User: Which surface of the target does this minibinder cover? The target is a RING-type domain-containing protein from Pomacea canaliculata, possibly just one domain of it.

Target sequence: MEAAQKNMICPVCLEVYRSPRFLPCHHSFCLPCLEQLAKTHGNTIPCPSCREPAKLPRGGVRALKVNFYFKEEDLERARRPVDKSMCPTHPEERLTFYCTKCDQPLCLRCRLTKHDGHGAVDLSEAATRCKRTIEEELRRLQISVERITDQSESCKLKETLAKKKREAVMKEKDDN

Starting binder sequence: NFIKEELIEKIDKYSEIILKAAKNPTSESFELAQKVLDYLEEYPEIMVYVFTKVKEYFLKILNQ

Modelled complex:
Amino acid sequence: MEAAQKNMICPVCLEVYRSPRFLPCHHSFCLPCLEQLAKTHGNTIPCPSCREPAKLPRGGVRALKVNFYFKEEDLERARRPVDKSMCPTHPEERLTFYCTKCDQPLCLRCRLTKHDGHGAVDLSEAATRCKRTIEEELRRLQISVERITDQSESCKLKETLAKKKREAVMKEKDDN
Amino acid sequence: NFIKEELIEKIDKYSEIILKAAKNPTSESFELAQKVLDYLEEYPEIMVYVFTKVKEYFLKILNQ
């Protein structure tokens, strides 16, 4: 997996890194994100990626080693917003529709030509529905986990049976 | 060719976070996945691509 070399996204704020610093475990996070974590946890913060406790140096998060692997010009280029993404086929047209037949964003020109009659809907409305669908599925999984946890606590002395039931549930959720 | 490589990295990262919550459900993974979903309200084109990538896994769960 090559994501580590090209992954400019801080897993805490979900933005392109701002002033990235290394924790002792060698994971990197934005300086502002580390400041907020230190506010919550004091002088020993859990790494957001691997949970390894990180004791901060005397100068706090500002004294952590700077991650110079990410060049500032590359970070600035990646920060250039695509919040109004342009159509790949029509570079001066914004993506504002969604084709439900082809499952892709469209500009108006694409909608009126190649995708005419495909049932395009507003892109923002489609995105809202996508968000809702994912939230509903995660909520169903959260409820299932809570139910299995309750069963496991009541059956701790019957480890084999609880393990078989958990194994069936784990097959449904697929292991990493 | 525009910012496809950067967009792919974002889509992959956000999808990974959501799928981790589905595959290894903990309070921490659900909270991070919800944070990603709330963040993506501002980026509808990324949201629909992330959905396309993760929906196959959710369909697999529903069919079991």
């Amino acid at each position: 997996m090559e994501a580590a070399q090209k992954n400019m996204i801080c897993p805490v704020c979900l933005e392109v890194y701002r002033s990235p610093r290394f924790l002792p475990c060698h994971h990197s996070f934005c300086l502002p994100c580390l400041e907020q974590l230190a506010k919550t946890h004091g002088n020993t913060i859990p790494c957001p990626s691997c949970r390894e406790p990180a004791k901060l140096p005397r100068g706090g998060v500002r004294a952590l080693k700077v991650n110079f692997y990410f060049k500032e010009e590359d970070l600035e280029r990646a920060r250039r917003p695509v919040d109004k993404s342009m159509c790949p086929t029509h570079p001066e047209e914004r993506l504002t529709f969604y084709c439900t037949k082809c499952d892709q964003p469209l500009c108006l020109r694409c909608r009126l030509t190649k995708h005419d009659g495909h049932g395009a809907v507003d892109l923002s409305e489609a995105a809202t529905r996508c968000k809702r669908t994912i939230e509903e599925e995660l909520r169903r999984l959260q409820i299932s986990v809570e139910r299995i946890t309750d069963q496991s606590e009541s059956c701790k002395l019957k480890e084999t049976l609880a393990k078989k039931k958990r194994e069936a549930v784990m097959k449904e959720k697929d292991d990493n | 060719n525009f910012i496809k490589e950067e967009l792919i990295e974002k889509i992959d990262k956000y999808s990974e976070i959501i799928l981790k919550a589905a595959k290894n459900p903990t309070s921490e993974s659900f909270e991070l996945a919800q944070k990603v979903l709330d963040y993506l309200e501002e980026y509808p084109e990324i949201m629909v691509y992330v959905f396309t990538k993760v929906k196959e896994y959710f369909l697999k769960i529903l069919n079991q």

Expert: The binder's three helices, in a chain of 64 residues, cover a helical stretch of the target from Leu123 to Val145, neighboring strand residues such as Tyr98 and Pro105, and the N-terminal loop around Leu14. All structures and effects here are predictions, with no binding measurements behind them. Each round makes one or more replacements in the parent, the best binder so far, and is judged against it.

User: What happens with Phe30 to Leu, in helix 2, together with Gln64 to Lys at the C-terminus?

Expert: The pair is predicted to be harmless, with no gain, so the parent stays. Leu30 keeps the ring's contacts with the target's Leu138, Leu141 and Gln142 and also reaches Val145, suggesting that this largely nonpolar patch does not require an aromatic partner. Neither residue at position 64 holds a steady contact with the target.

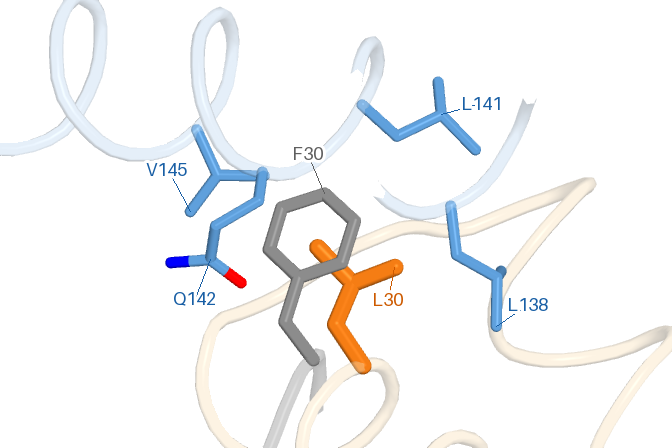
Phe30 to Leu beside the target's Leu138, Leu141, Gln142 and Val145, with the old side chain gray, the new one orange and target residues blue. Throughout, dashed lines are the polar contacts of just the one model drawn; the description keeps to bonds found in a majority of the models.

User: What about Ala21 to Leu, in helix 1?

Expert: That design is less likely to bind, by the model, and is dropped. Alanine only grazes the target's Leu138, whereas leucine rests against it. However, the binder's Lys10 and Ile18 lose the target's Ile9 and Ile134, and its Glu28 loses a salt bridge to the target's Arg51. The added bulk may disturb the fit elsewhere.

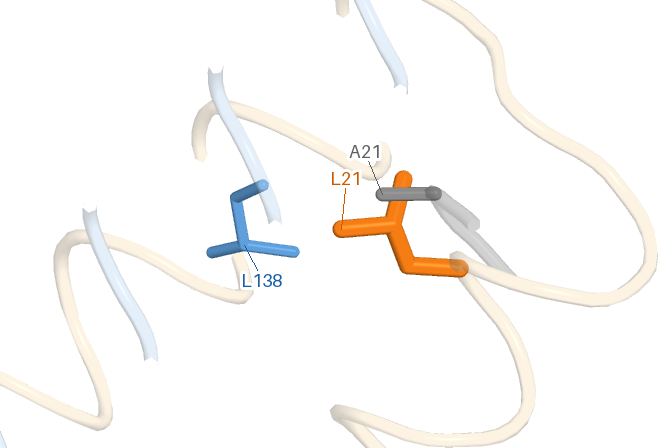
Ala21 to Leu near the target's Leu138.

User: And Glu28 to Asp, in helix 2?

Expert: The computed effect is neutral, and Glu28 stays. The shorter aspartate gives up close packing against the target's Arg51 but keeps the salt bridge, so either acid seems to suit that positive charge.

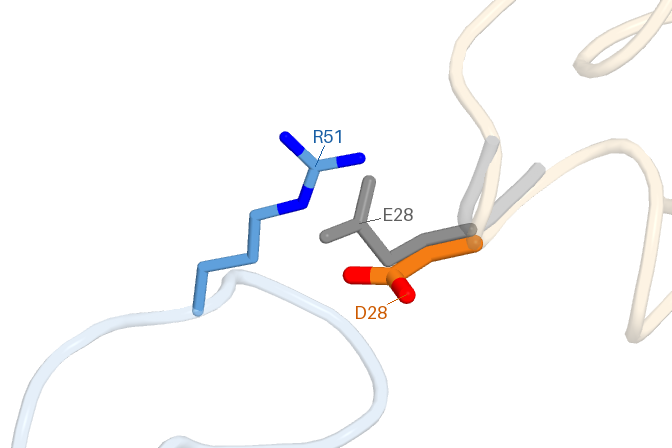
Glu28 to Asp beside the target's Arg51.

User: How does Ala22 to Tyr fare in helix 1?

Expert: It is predicted to be harmless but no help, and is not kept. Alanine just brushes the target's Leu138 and Leu141. Tyrosine lies against Leu138 and Glu137, hydrogen bonding to the latter. Meanwhile, the binder's Val54 and Phe58 lose the target's Ile134, and Phe58 also loses Glu137, so gains and losses may cancel.

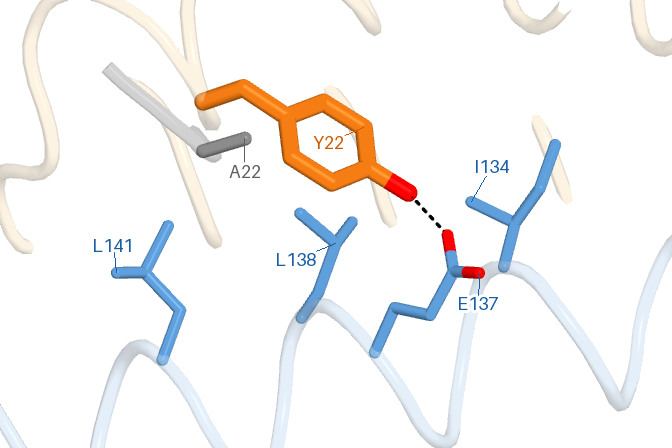
Ala22 to Tyr among the target's Ile134, Glu137, Leu138 and Leu141.

User: What does Phe51 to Ser do in helix 3?

Expert: By the model, the binder is about as likely to bind as before, and the parent stands. Phenylalanine covers the target's Cys130, Thr133 and Ile134, while serine reaches only Cys130. The contacts do not explain why losing so much nonpolar surface is tolerated.

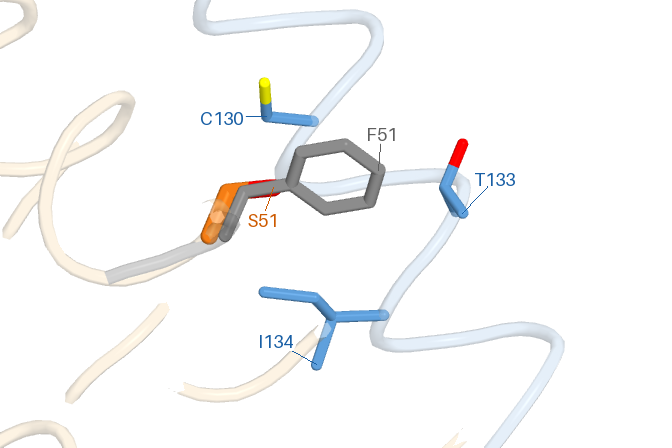
Phe51 to Ser facing the target's Cys130, Thr133 and Ile134.

User: What about Val48 to Phe, in the same helix?

Expert: This replacement is computed to be strongly unfavorable and is discarded. Valine nestles among the target's Tyr98, Pro105, Leu123, Ala126 and Ala127. Phenylalanine keeps Tyr98 and Pro105 but loses the helical side of that pocket. The likely reason is size: a compact branched side chain fits between strand and helix, where a rigid ring cannot settle.

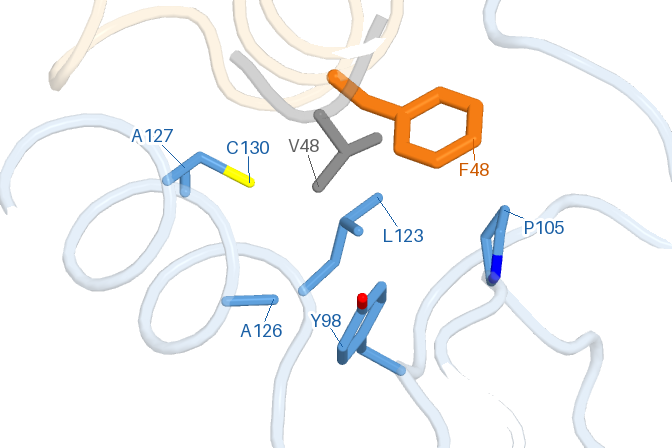
Val48 to Phe by the target's Tyr98, Pro105, Leu123, Ala126, Ala127 and Cys130.

User: And Gln64 to Asn?

Expert: The prediction is that it is harmless, and the parent is unchanged. Neither amide makes lasting contact with the target, consistent with a chain end that contributes little to the interface.

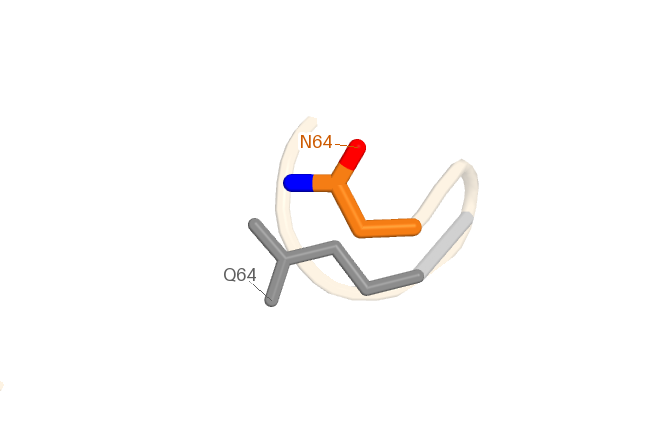
Gln64 to Asn, with the old binder laid onto the new pose and no target residue close enough to draw.

User: What comes of Glu9 to Arg, in helix 1, with Phe51 to Leu?

Expert: Together they make the design far less likely to bind, by the model, and neither is kept. Glu9 lies against the target's Lys6, whereas Arg9 finds no steady partner, and the binder's Lys10 and Ile18 lose contacts too. Leu51 still touches the target's Cys130, Thr133 and Ile134. A positive charge near that lysine is a plausible cause, but this round cannot separate the two replacements.

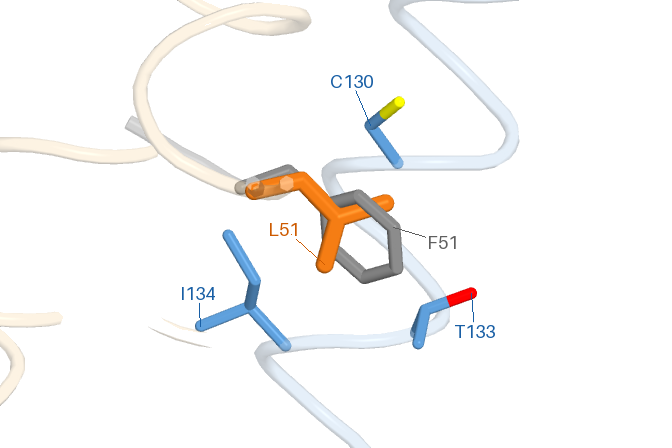
Phe51 to Leu against the target's Cys130, Thr133 and Ile134.

User: How about Glu45 to Pro with Phe51 to Tyr, both in helix 3?

Expert: The combination is computed to be neutral and is not carried forward. Glu45 hydrogen bonds to the target's Ser85; proline trades that for nonpolar contact with Leu95 and Leu123. Proline is often tolerated in a helix's first turn, which may apply here. Tyr51 covers the same target residues as phenylalanine.

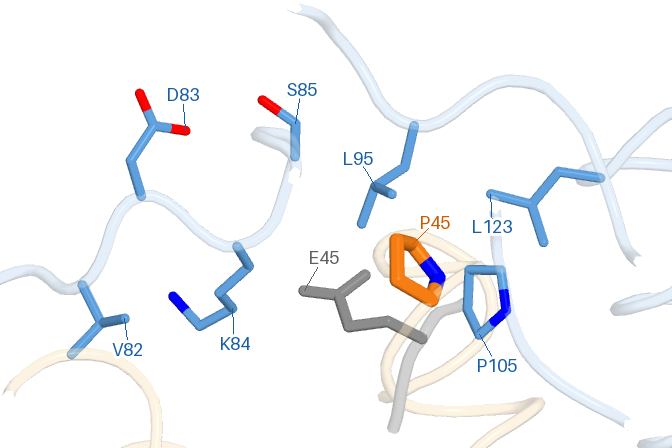
Glu45 to Pro near the target's Lys84, Ser85, Leu95, Pro105 and Leu123.

User: What is the effect of Phe30 to Arg?

Expert: It is predicted to be harmless, though Phe30 stays. Arginine keeps contact with the target's polar Gln142 but lets go of Leu138 and Leu141. Taken with the Leu30 design, this suggests that the interface depends little on covering those leucines from this position.

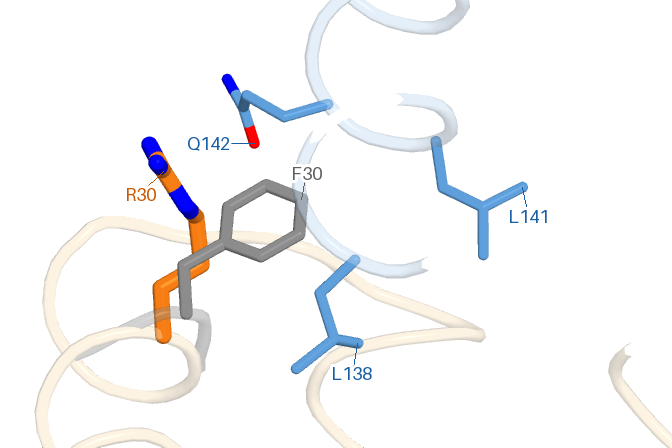
Phe30 to Arg beside the target's Leu138, Leu141 and Gln142.

User: And Glu6 to Ser, in helix 1, with Phe51 to Tyr?

Expert: The modelled likelihood of binding hardly moves, so the parent remains. Glu6 only skims the target's Arg77 and Ala78, and serine skims Ala78, so there seems little to lose. Tyr51 again preserves the contacts with the target's Cys130, Thr133 and Ile134, apparently with room for its hydroxyl.

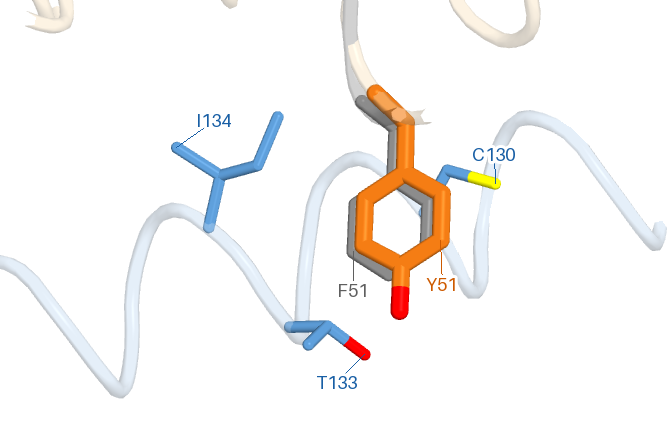
Phe51 to Tyr against the target's Cys130, Thr133 and Ile134.

User: What about Tyr14 to Phe, in helix 1?

Expert: This one is predicted to be helpful and becomes the new parent. The ring stays against the target's Leu14, although removing the hydroxyl ends a hydrogen bond to that residue's backbone. The binder's Tyr39 loses its bond to the same backbone. Elsewhere, the binder's Glu6 gains contact with the target's Val16 and a salt bridge to Lys84, while approaching the like-charged Glu15. One reading is that a purely nonpolar ring suits the leucine and frees helix 1 to settle differently.

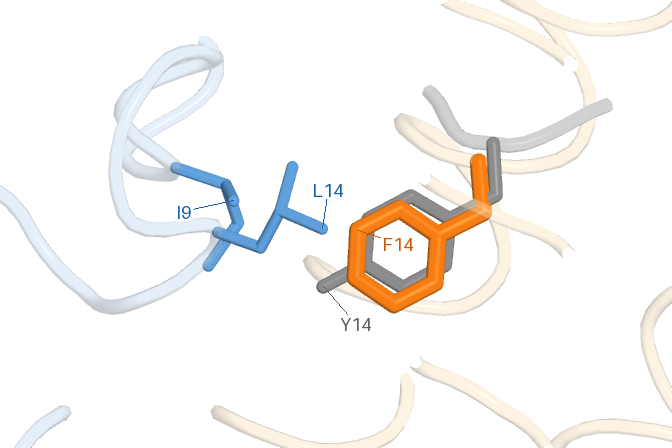
Tyr14 to Phe beside the target's Ile9 and Leu14.

User: How does Glu9 to Val fare?

Expert: It is computed to be unfavorable, so the Phe14 parent stands. In that parent, Glu9 hydrogen bonds to the target's Asn7 and the backbone of Met8, and lies against Met8 and Ile9. Valine touches the target's Gln5, Lys6 and Ile9 but makes none of those bonds, and the binder's Lys13 loses the target's Asn7. The polar links seem to be lost here without adequate compensation.

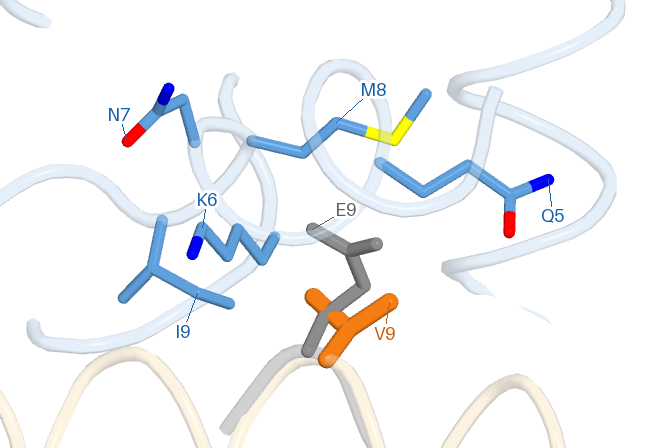
Glu9 to Val along the target's Gln5, Lys6, Asn7, Met8 and Ile9.

User: And Lys4 to Ser, in the binder's opening loop?

Expert: The replacement is predicted to be harmless and is not adopted. Lysine leans on the target's Val82, while the short serine has no steady partner. That peripheral contact appears dispensable.

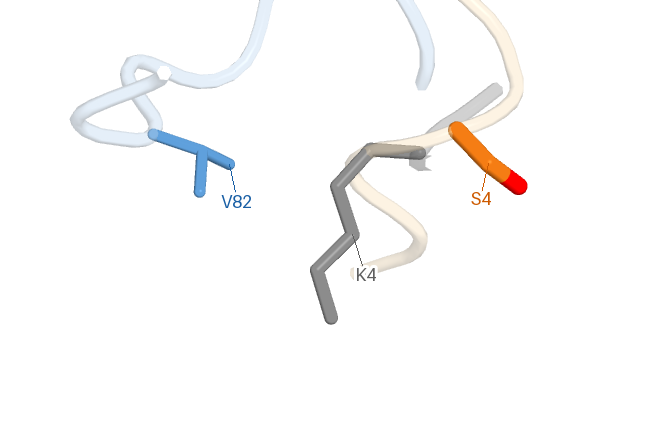
Lys4 to Ser near the target's Val82.

User: What happens with Glu9 to Val and Lys13 to Gly together, in helix 1?

Expert: The binder is more likely to bind, by the model, and both replacements join Phe14 in the new parent. Val9 gives up glutamate's hydrogen bonds and now sits against the target's Met8 and Ala78. Lys13 lies against the target's Asn7 and Ile9, whereas Gly13 bonds to Asn7 through its own backbone. The binder's Phe14 gains the target's Ile9, its Leu32 reaches the target's Pro11, and its Lys35 bonds to that proline's backbone, although Glu6 loses its recent contacts.

Since Val9 alone is predicted to be harmful, Gly13 makes the difference in this setting, perhaps by letting the target's loop come closer. No round shows what Gly13 does without Val9.

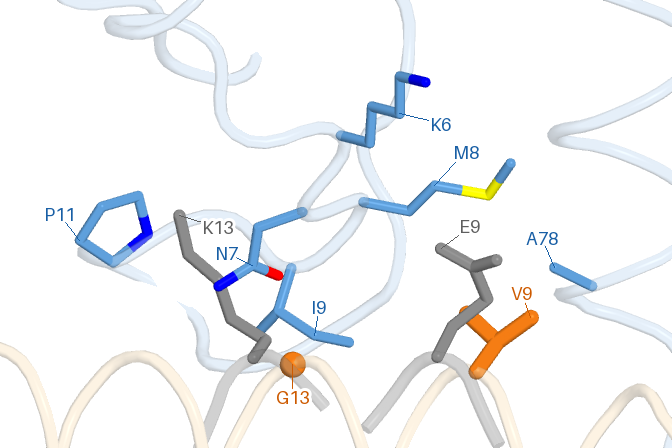
Glu9 to Val and Lys13 to Gly near the target's Lys6, Asn7, Met8, Ile9, Pro11 and Ala78.

User: What about Lys10 to Arg with Glu16 to Asp, also in helix 1?

Expert: The computed result is level with the parent, which stays. Lys10 forms a salt bridge with the target's Glu15; arginine instead bonds to the backbone of Ala78 and touches Val82. Asp16 hydrogen bonds to the target's Asn7, which Glu16 only grazes. The new interactions may simply offset the lost bridge.

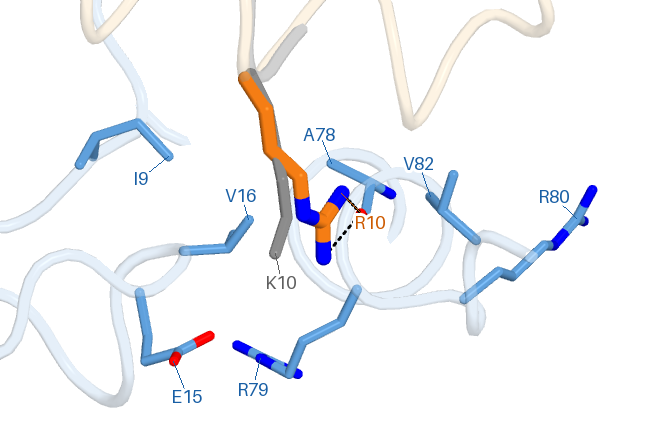
Lys10 to Arg near the target's Ile9, Glu15, Ala78 and Val82.

User: And Lys55 to Arg, in helix 3?

Expert: It is predicted to be harmless, with no advantage, so Lys55 is retained. Both side chains form a salt bridge with the target's Asp103, which seems to accept either positive group.

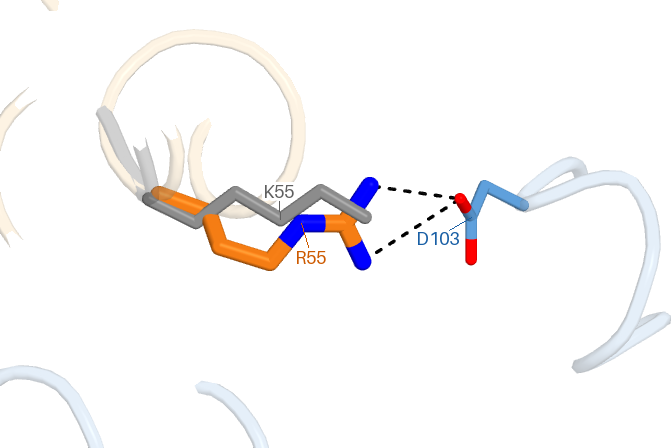
Lys55 to Arg beside the target's Asp103.

User: What does Gly13 to Tyr do together with Pro44 to Trp, at the start of helix 3?

Expert: The pair is computed to be highly unfavorable, and the parent is kept. The binder shifts on the target. Tyr13 loses glycine's backbone bond to the target's Asn7 and finds no steady contact. Pro44 rests on the target's Leu123, but Trp44 ends up by Gln142 and Val145, far along that helical stretch. The binder's Val9, Lys10 and Leu32 also lose partners. Either bulky ring could crowd a close approach, and the blame cannot be assigned to one.

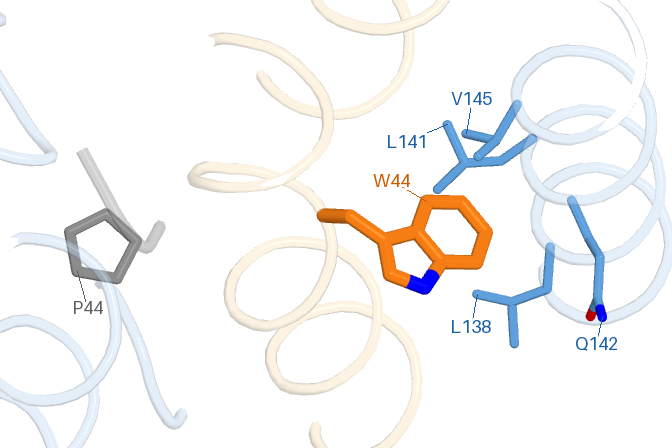
Pro44 to Trp near the target's Leu138, Leu141, Gln142 and Val145, with the old binder laid onto the new pose.

User: Which design comes out best overall?

Expert: The one carrying Glu9 to Val, Lys13 to Gly and Tyr14 to Phe. By the model, it is far more likely to bind than the starting design, and its interface is predicted with confidence.

Final binder sequence: NFIKEELIVKIDGFSEIILKAAKNPTSESFELAQKVLDYLEEYPEIMVYVFTKVKEYFLKILNQ

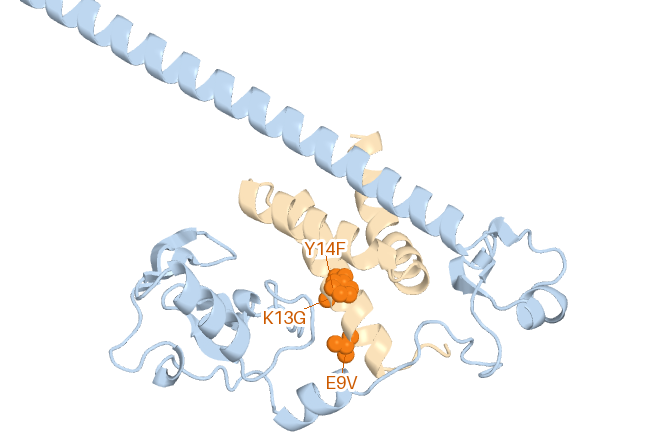
The whole final complex, with the target pale blue, the binder pale orange and side chains that differ from the start as orange spheres.

User: So what does this target want from a binder?

Expert: At the target's N-terminal loop, the predictions favor a close, largely nonpolar fit: the binder's Phe14 against the target's Ile9 and Leu14, and Val9 paired with Gly13, whose backbone bonds to the target's Asn7. They also favor a compact side chain at binder position 48, in the target's pocket between Tyr98, Pro105 and Leu123.

The binder's Ile18, Leu37, Met47, Val54 and Phe58 supply nonpolar cover along the target's helix around Ile134, although no round replaces them. Complementary charges flank the interface, with either acid at binder position 28 facing the target's Arg51, and lysine or arginine at 55 facing its Asp103. Binder positions 4, 30 and 64 appear tolerant, and 51 accepts serine or tyrosine.

The predictions argue against phenylalanine at 48, leucine at 21, and valine at 9 while Lys13 remains. They also disfavor Arg9 with Leu51, and Tyr13 with Trp44, each judged only as a pair.